Mutating a minibinder against a bacterial isochorismatase-like protein

The target is a bacterial isochorismatase-like domain-containing protein, and the sequence used here may represent just one domain of it.

Target sequence: MSDAPIPTVDSSRAALLVMDMQPSVLTDVPDSDAVLAKIARAIAVARDAGVQVGFVRVGFDDADYARIPATNKAFGPLADMVGTLHADSPETAIHQQLAPRPEDIVVRKTRVGAFSTTDLDRRLRDRSIDTVILSGVHTSGVVLSTVRDAADRDYAVLVLEDGVADPDPQLHSLLTGSVFAGQAYVIPTHGLARVLTPGYPERPTRGTGPQRRRGR

The binder is a 70-residue minibinder that meets the target with two helices.

Starting binder sequence: GLSPAERKLAQARRAYRKALEYFQRVVRAIEESGDPGSPQNRNDHRWALFLLKSAAQVLERLEAEDRARR

Predicted structure:
Amino acid sequence: MSDAPIPTVDSSRAALLVMDMQPSVLTDVPDSDAVLAKIARAIAVARDAGVQVGFVRVGFDDADYARIPATNKAFGPLADMVGTLHADSPETAIHQQLAPRPEDIVVRKTRVGAFSTTDLDRRLRDRSIDTVILSGVHTSGVVLSTVRDAADRDYAVLVLEDGVADPDPQLHSLLTGSVFAGQAYVIPTHGLARVLTPGYPERPTRGTGPQRRRGR
Amino acid sequence: GLSPAERKLAQARRAYRKALEYFQRVVRAIEESGDPGSPQNRNDHRWALFLLKSAAQVLERLEAEDRARR
């Protein structure tokens, strides 16, 4: 083990959350193809290890706009701008390069964080998930809010340092380099497979060491 | 008259033009303010620019769709 502990994550109790990877949200992310590639790789690693993949998307249906109170500074203006970030728009769909599957969790939110306006907590708990691996955009938006909220809900939290991005590179570096470490483990995407305890499919074996073959 | 699909497209185009014009005004007002670099104005500017770019992306597609139908 190196001088800094690397967390060990039980793949059967973990979810990779891919947040707000939508054409509309990516418009202001520099080099968005790079973060897309990192997240596509993280999804592949997660699927190979039996980690639940979950997608979080922002999008408003017609009734949602009417529910935005004027007291909400950031979202209040959308109450009068019906159509902005509309849930049915292809620009608010999950980016198609990320290839969502029917077994993936998909939640739609109408505020910043992944939990506060969705049933994500219930869906994770129903699957006995206690660990979330966070990715997506923006680092200072959904990622920041979700780190705080997930930690306060007693999840173990990991953040993929290069699987999150922000239009402000100094803010991104401050959050990933200093702030998130207080409540999360910040790791590079290429380190993800190393921290996962692989899910085991049942193997036909002849009684050789159980910890090598089955059910772990 | 216009088909239901053509009416929906026209309505969506009008809605996104309204949003684009609104966020353009917000961005311009912040940039012309006496203190555009304040923490308040920097954050409001970032958010407004995000919404402006998002609306512009959708409107560009809707305008292309309208041209293709004509």

The site on the target combines helices and loops. It includes the stretch from P23 to D28, a longer one from K73 to E91, and nearby residues such as H138 and P167. All structures and changes in binding described here come from computation, not experiment. Each mutant is made from the best binder so far, called the parent, and compared with it. Mutations are always in the binder.

1. The mutant S54N with Q57M is predicted to be neutral for binding. N54 hydrogen-bonds to the backbone of target S24, a residue the serine also bonded to. M57 keeps the glutamine's packing against target P23, T27 and E91 but loses its hydrogen bond to the S24 backbone. The starting design remains the parent.

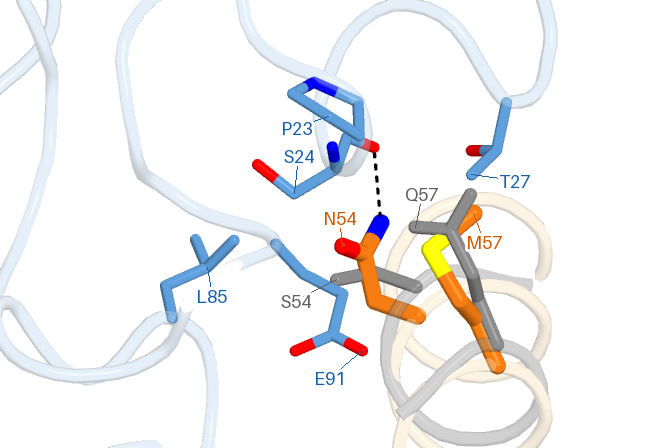
S54N and Q57M are shown with old side chains in gray, new ones in orange, and target P23, S24, T27, L85 and E91 in blue. In every panel, a dashed line is a polar contact in that particular model; some don't hold up in repeat predictions, and the text doesn't count them.

2. Following Y16F and Q40E, predicted affinity decreases sharply relative to the parent. Y16 hydrogen-bonds to the backbone of target G83, while Q40 only grazes target K73. Removing the tyrosine hydroxyl could cost that bond, but the mutant cannot be placed reliably on the target, so the cause is uncertain.

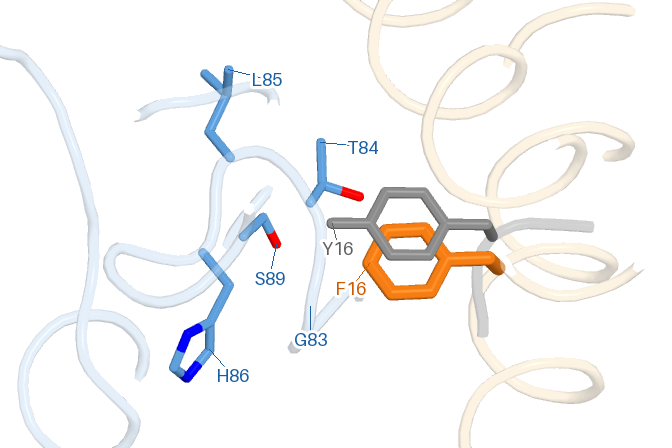
Y16F is shown with target G83, T84, L85, H86 and S89.

3. With V58Q and R61I, the binder is expected to bind far less avidly. In the parent, both positions rest against target E91, and R61 also forms a salt bridge with it. I61 finds no lasting contact, Q58 merely brushes target G83 and T84, and the binder shifts. Losing the charge pair plausibly frees this end of the second helix.

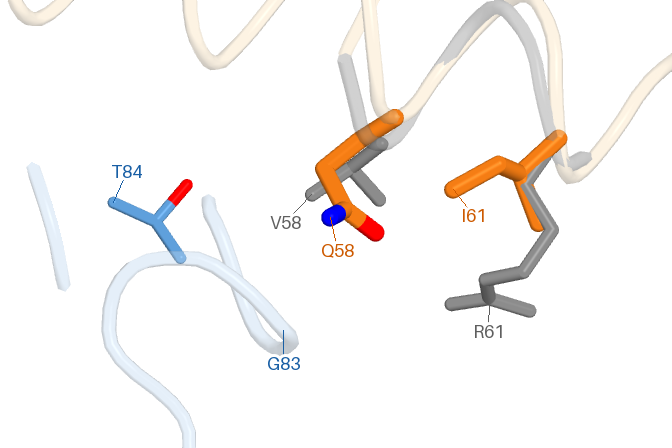
V58Q and R61I are shown near target G83 and T84, with the old binder superimposed on the new pose.

4. For Y16D with Q57R, the computed verdict is destabilizing for binding. R57 retains the glutamine's packing and adds a salt bridge to target E91, but the short D16 hardly reaches target G83 and T84, where the tyrosine sat. An added salt bridge does not guarantee a better mutant.

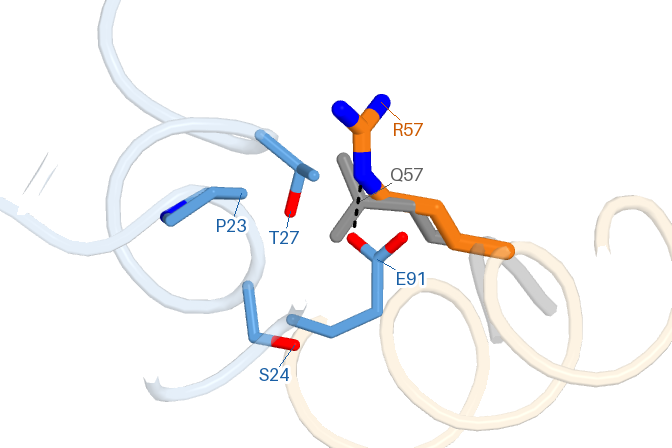
Q57R is shown with target P23, S24, T27 and E91.

5. After Y22F and F50Q, modelled affinity falls steeply. F22 lies against target P77 and M81 just as the tyrosine did. The polar Q50, however, gives up the ring's contacts with target V25 and H138, and the binder moves. This points to position 50 as the likelier cause.

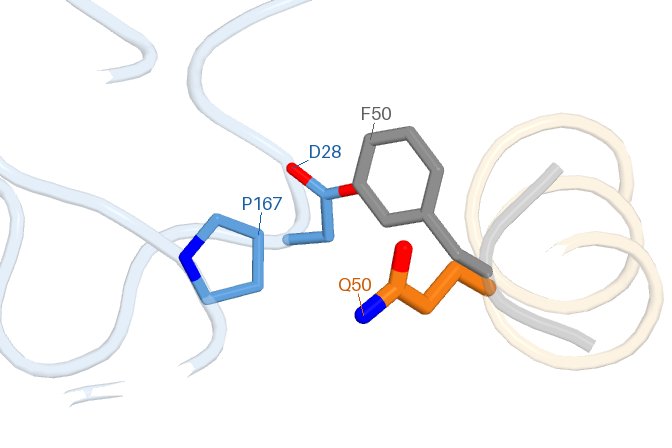
F50Q is shown near target D28 and P167, with the old binder superimposed on the new pose.

6. With F50L and L51F, the binder is predicted to hold the target much less tightly. Position 50 leaves target V25 and H138 for P167, position 51 loses target L78 without finding another steady partner, and the binder is displaced. Both residues are still hydrophobic, which suggests that shape matters here too.

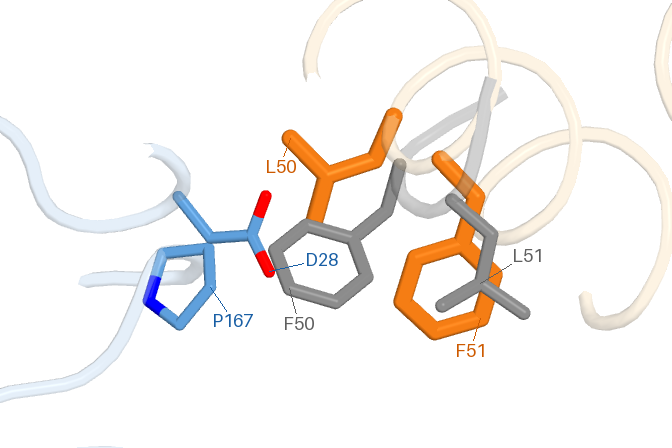
F50L and L51F are shown near target D28 and P167, with the old binder superimposed on the new pose.

7. The mutant L51Y with Q57L is predicted to stabilize binding. Y51 keeps the contact with target L78, reaches target L85, and hydrogen-bonds to the backbone of target A74, which binder W47 ceases to do. L57 gives up the bond to target S24 but still packs against P23, T27 and E91. Binder W47 and F50 also gain contacts, with target V112 and L85 respectively. Fuller nonpolar packing may explain the gain, though neither mutation is tested alone. This mutant becomes the parent.

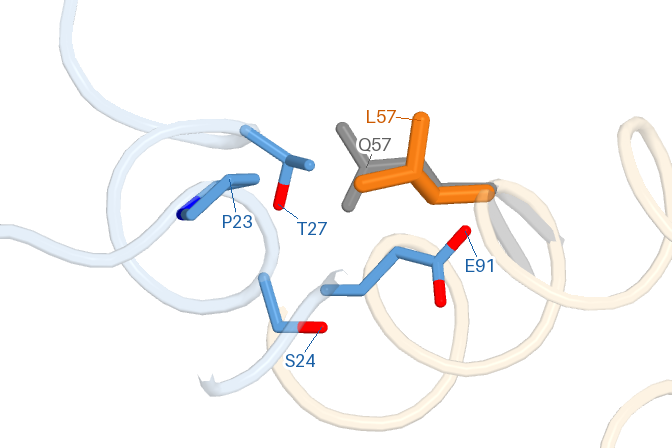
Q57L is shown with target P23, S24, T27 and E91.

8. Following K18M and W47Y, computed affinity decreases against the new parent. M18 loses the lysine's hydrogen bond to the backbone of target D80 and most of its contact with M81. Y47 reaches only target A74, whereas the larger tryptophan also covers F75 and V112. Either loss could be responsible.

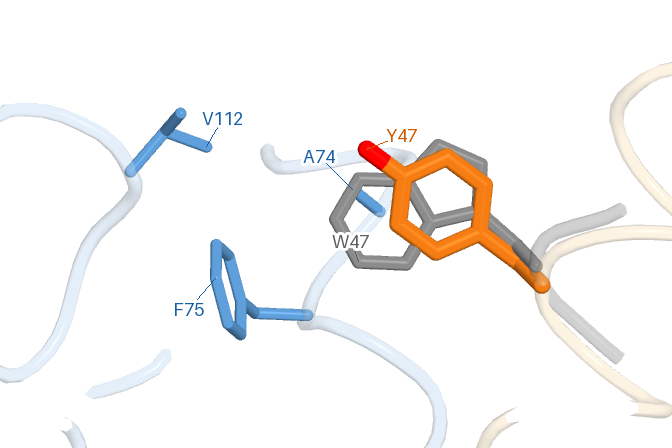
W47Y is shown with target A74, F75 and V112.

9. With K18L and D44E, the binder is expected to bind less avidly. Leucine cannot make the lysine's hydrogen bond to target D80 and scarcely meets target M81. E44 keeps the negative charge of D44 yet loses its salt bridge with target K73, a reminder that a conservative mutation need not preserve a contact.

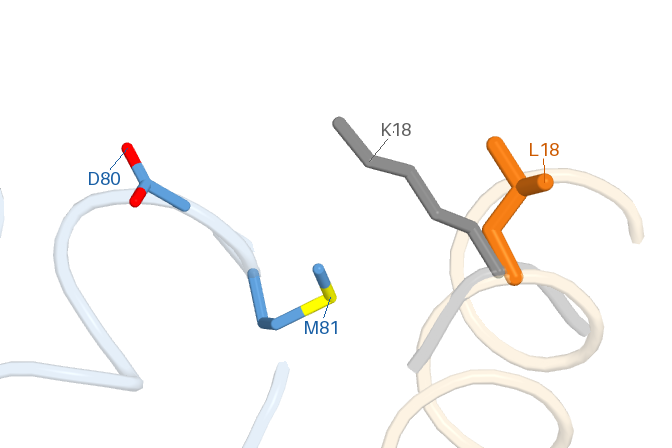
K18L is shown with target D80 and M81.

10. For K18V with L57H, the modelled verdict is strongly destabilizing for binding. The short V18 only skims target D80 and M81. H57 gains a hydrogen bond to target E91 and stays against T27, but loses the leucine's packing with P23 and E91. The new polar contact apparently cannot offset the losses on both helices.

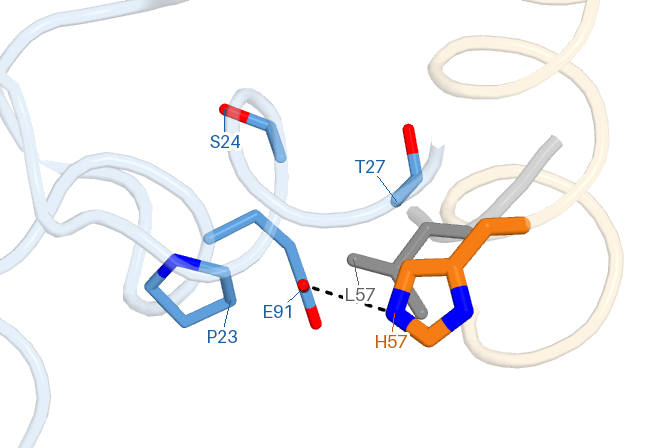
L57H is shown with target P23, S24, T27 and E91.

11. After S54M and R61Q, predicted affinity drops far below the parent's. The bulkier M54 trades a hydrogen bond with target S24 for contact with target T84. Q61 loses the arginine's hold on target P90 and E91. As in mutant 3, a large decline accompanies removal of that salt bridge, although a second mutation again clouds the cause.

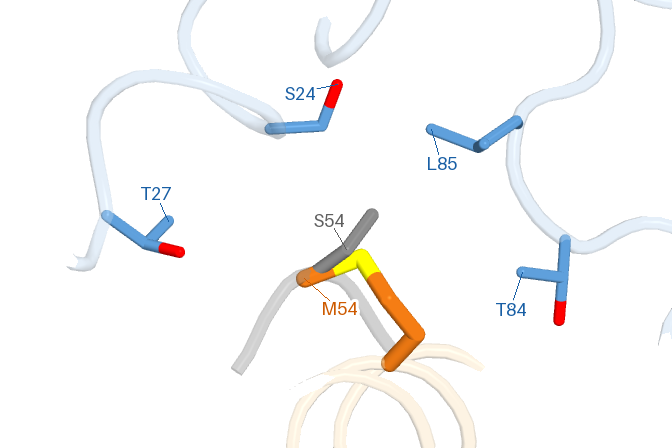
S54M is shown with target S24, T27, T84 and L85.

12. With Q40D and R61Y, the binder is predicted to bind far more weakly. Q40 is at the fringe of the interface, near target K73, while R61 supplies a positive charge to target E91 that tyrosine cannot replace. That loss is a reasonable suspect, but no dependable bound structure emerges to confirm it.

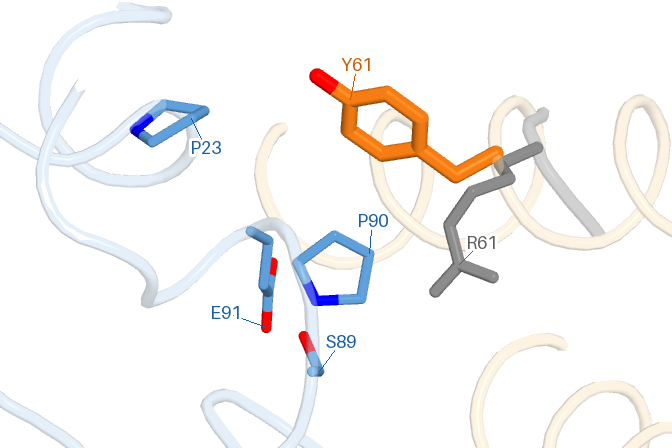
R61Y is shown with target P23, S89, P90 and E91.

13. The mutant K53R with S54N is computed to destabilize binding. K53 lies against target T27 and D28, which R53 hardly meets. N54 still touches target S24 but lacks the serine's hydrogen bond. Both larger residues seem to fit this edge of the site less well.

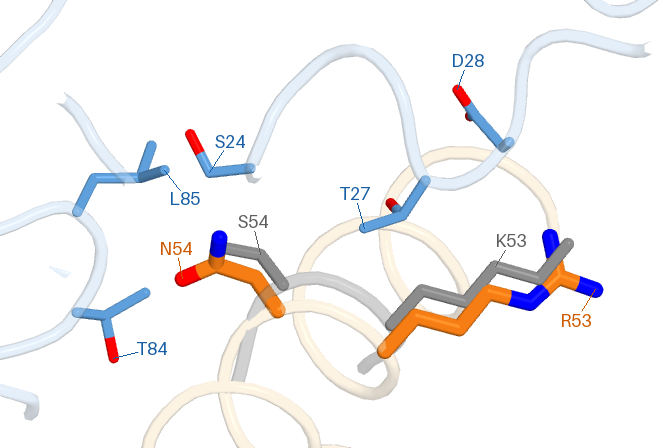
K53R and S54N are shown with target S24, T27, D28, T84 and L85.

14. Following S3T and S54N, predicted affinity decreases. Position 3 lies in a loop with no lasting target contact before or after, so suspicion falls on N54, which again loses the bond to target S24. In the neutral mutant 1, N54 does bond to that residue, so its effect may depend on its neighbors.

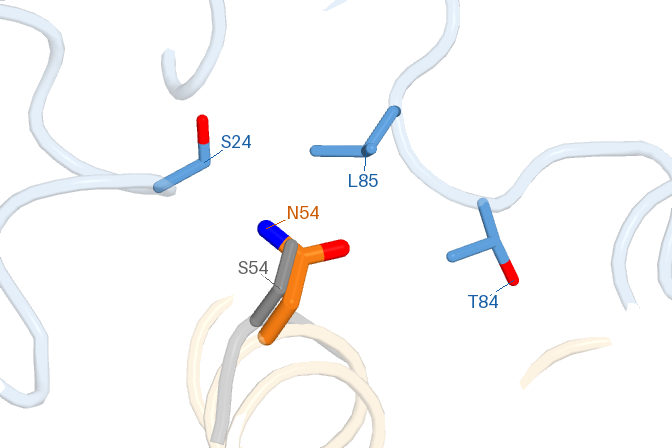
S54N is shown with target S24, T84 and L85.

15. With F23L and D44W, the binder is expected to bind more avidly. L23 gives up the phenylalanine's contacts with target P77 and M81. W44 replaces the salt bridge to target K73 with packing, as a broad ring can do along a lysine's hydrocarbon chain. On the first helix, Q11, A15 and K18 gain packing against target V82, M81 and D80 respectively, while Y16 and K18 lose their hydrogen bonds to the target backbone. The helix may be settling into a better fit, but the contacts do not reveal which mutation helps. This mutant becomes the parent.

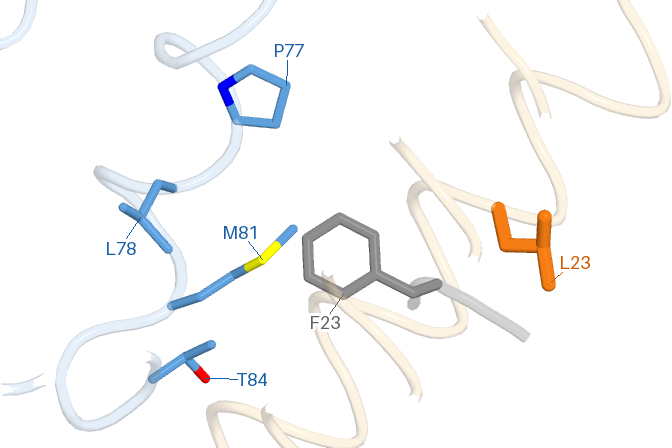
F23L is shown with target P77, L78, M81 and T84.

16. For Y22F with L57M, the predicted verdict is neutral for binding. F22 preserves the contacts with target P77 and M81, suggesting that the hydroxyl is dispensable. M57 adds target T27 to the leucine's contacts with P23 and E91, without evident benefit. The parent is kept.

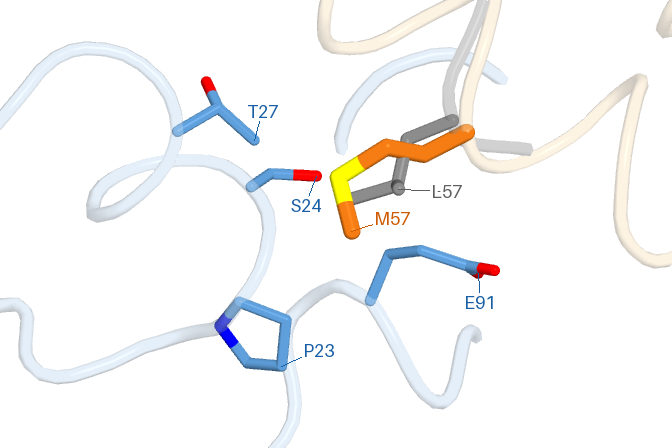
L57M is shown with target P23, S24, T27 and E91.

17. After Q11R and L57M, modelled affinity is maintained. R11 keeps the glutamine's packing against target V82 and G83 and adds a salt bridge to target D62, while M57 again reaches target T27. Elsewhere, binder R46 loses a hydrogen bond to target S140, and binder R61 loses packing against target E91. Gains and losses may cancel, and neither mutation is carried forward.

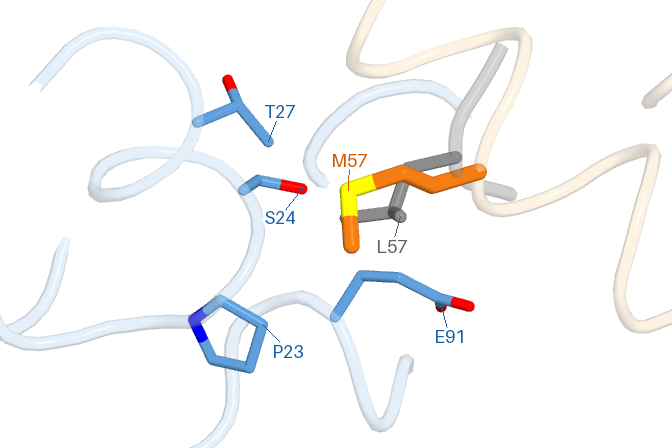
L57M is shown beside target P23, S24, T27 and E91.

18. With R14Y and Y51W, the binder is predicted to bind about as before. Y14 loses the arginine's hydrogen bond to the backbone of target D80. W51 keeps the tyrosine's bond to the backbone of target A74 and extends its packing to target F75 and L85. Position 51 seems to accept either ring, and the parent is unchanged.

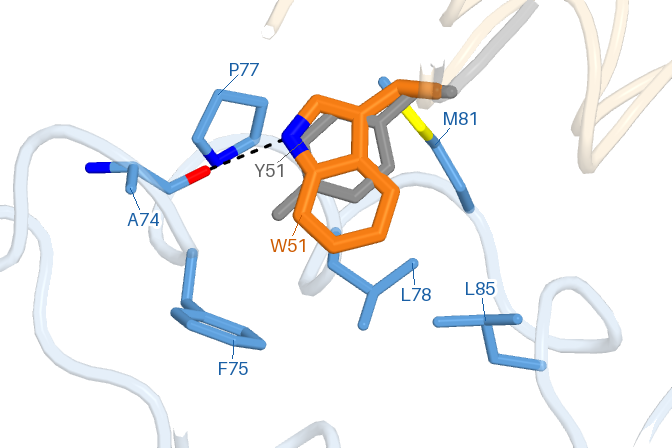
Y51W is shown with target A74, F75, P77, L78, M81 and L85.

The best design overall is mutant 15, which carries L51Y and Q57L along with F23L and D44W. Its predicted binding is far better than that of the starting design, and its interface is modelled with confidence.

Final binder sequence: GLSPAERKLAQARRAYRKALEYLQRVVRAIEESGDPGSPQNRNWHRWALFYLKSAALVLERLEAEDRARR

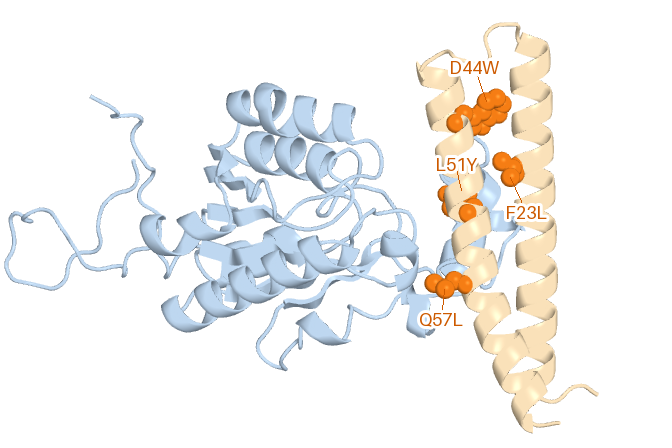
The final complex is shown with the target in pale blue, the binder in pale orange, and the side chains of F23L, D44W, L51Y and Q57L as orange spheres.

Against this target, the predictions favor large aromatic residues along the binder's second helix: W44 against target K73, W47 against target A74, F75 and V112, and F50 against target V25 and L85. Position 51 suits a ring that can donate a hydrogen bond to the backbone of target A74, either tyrosine or tryptophan. Farther along, they favor a small serine at 54, leucine or methionine at 57 beside target P23, and arginine at 61 paired with target E91. The first helix covers the target's P77 to G83 stretch, with alanines at 15 and 19 against target M81, lysine at 18 against target D80, and tyrosine or phenylalanine at 22.

Because the mutations come in pairs, preferences at single positions remain inferences. With that caution, the predictions argue against replacing binder K18 with a nonpolar residue, shrinking W47 or F50, enlarging S54, or removing the charge of R61. They favor broader packing around these residues over added salt bridges, which bring no net gain in the mutants that form them.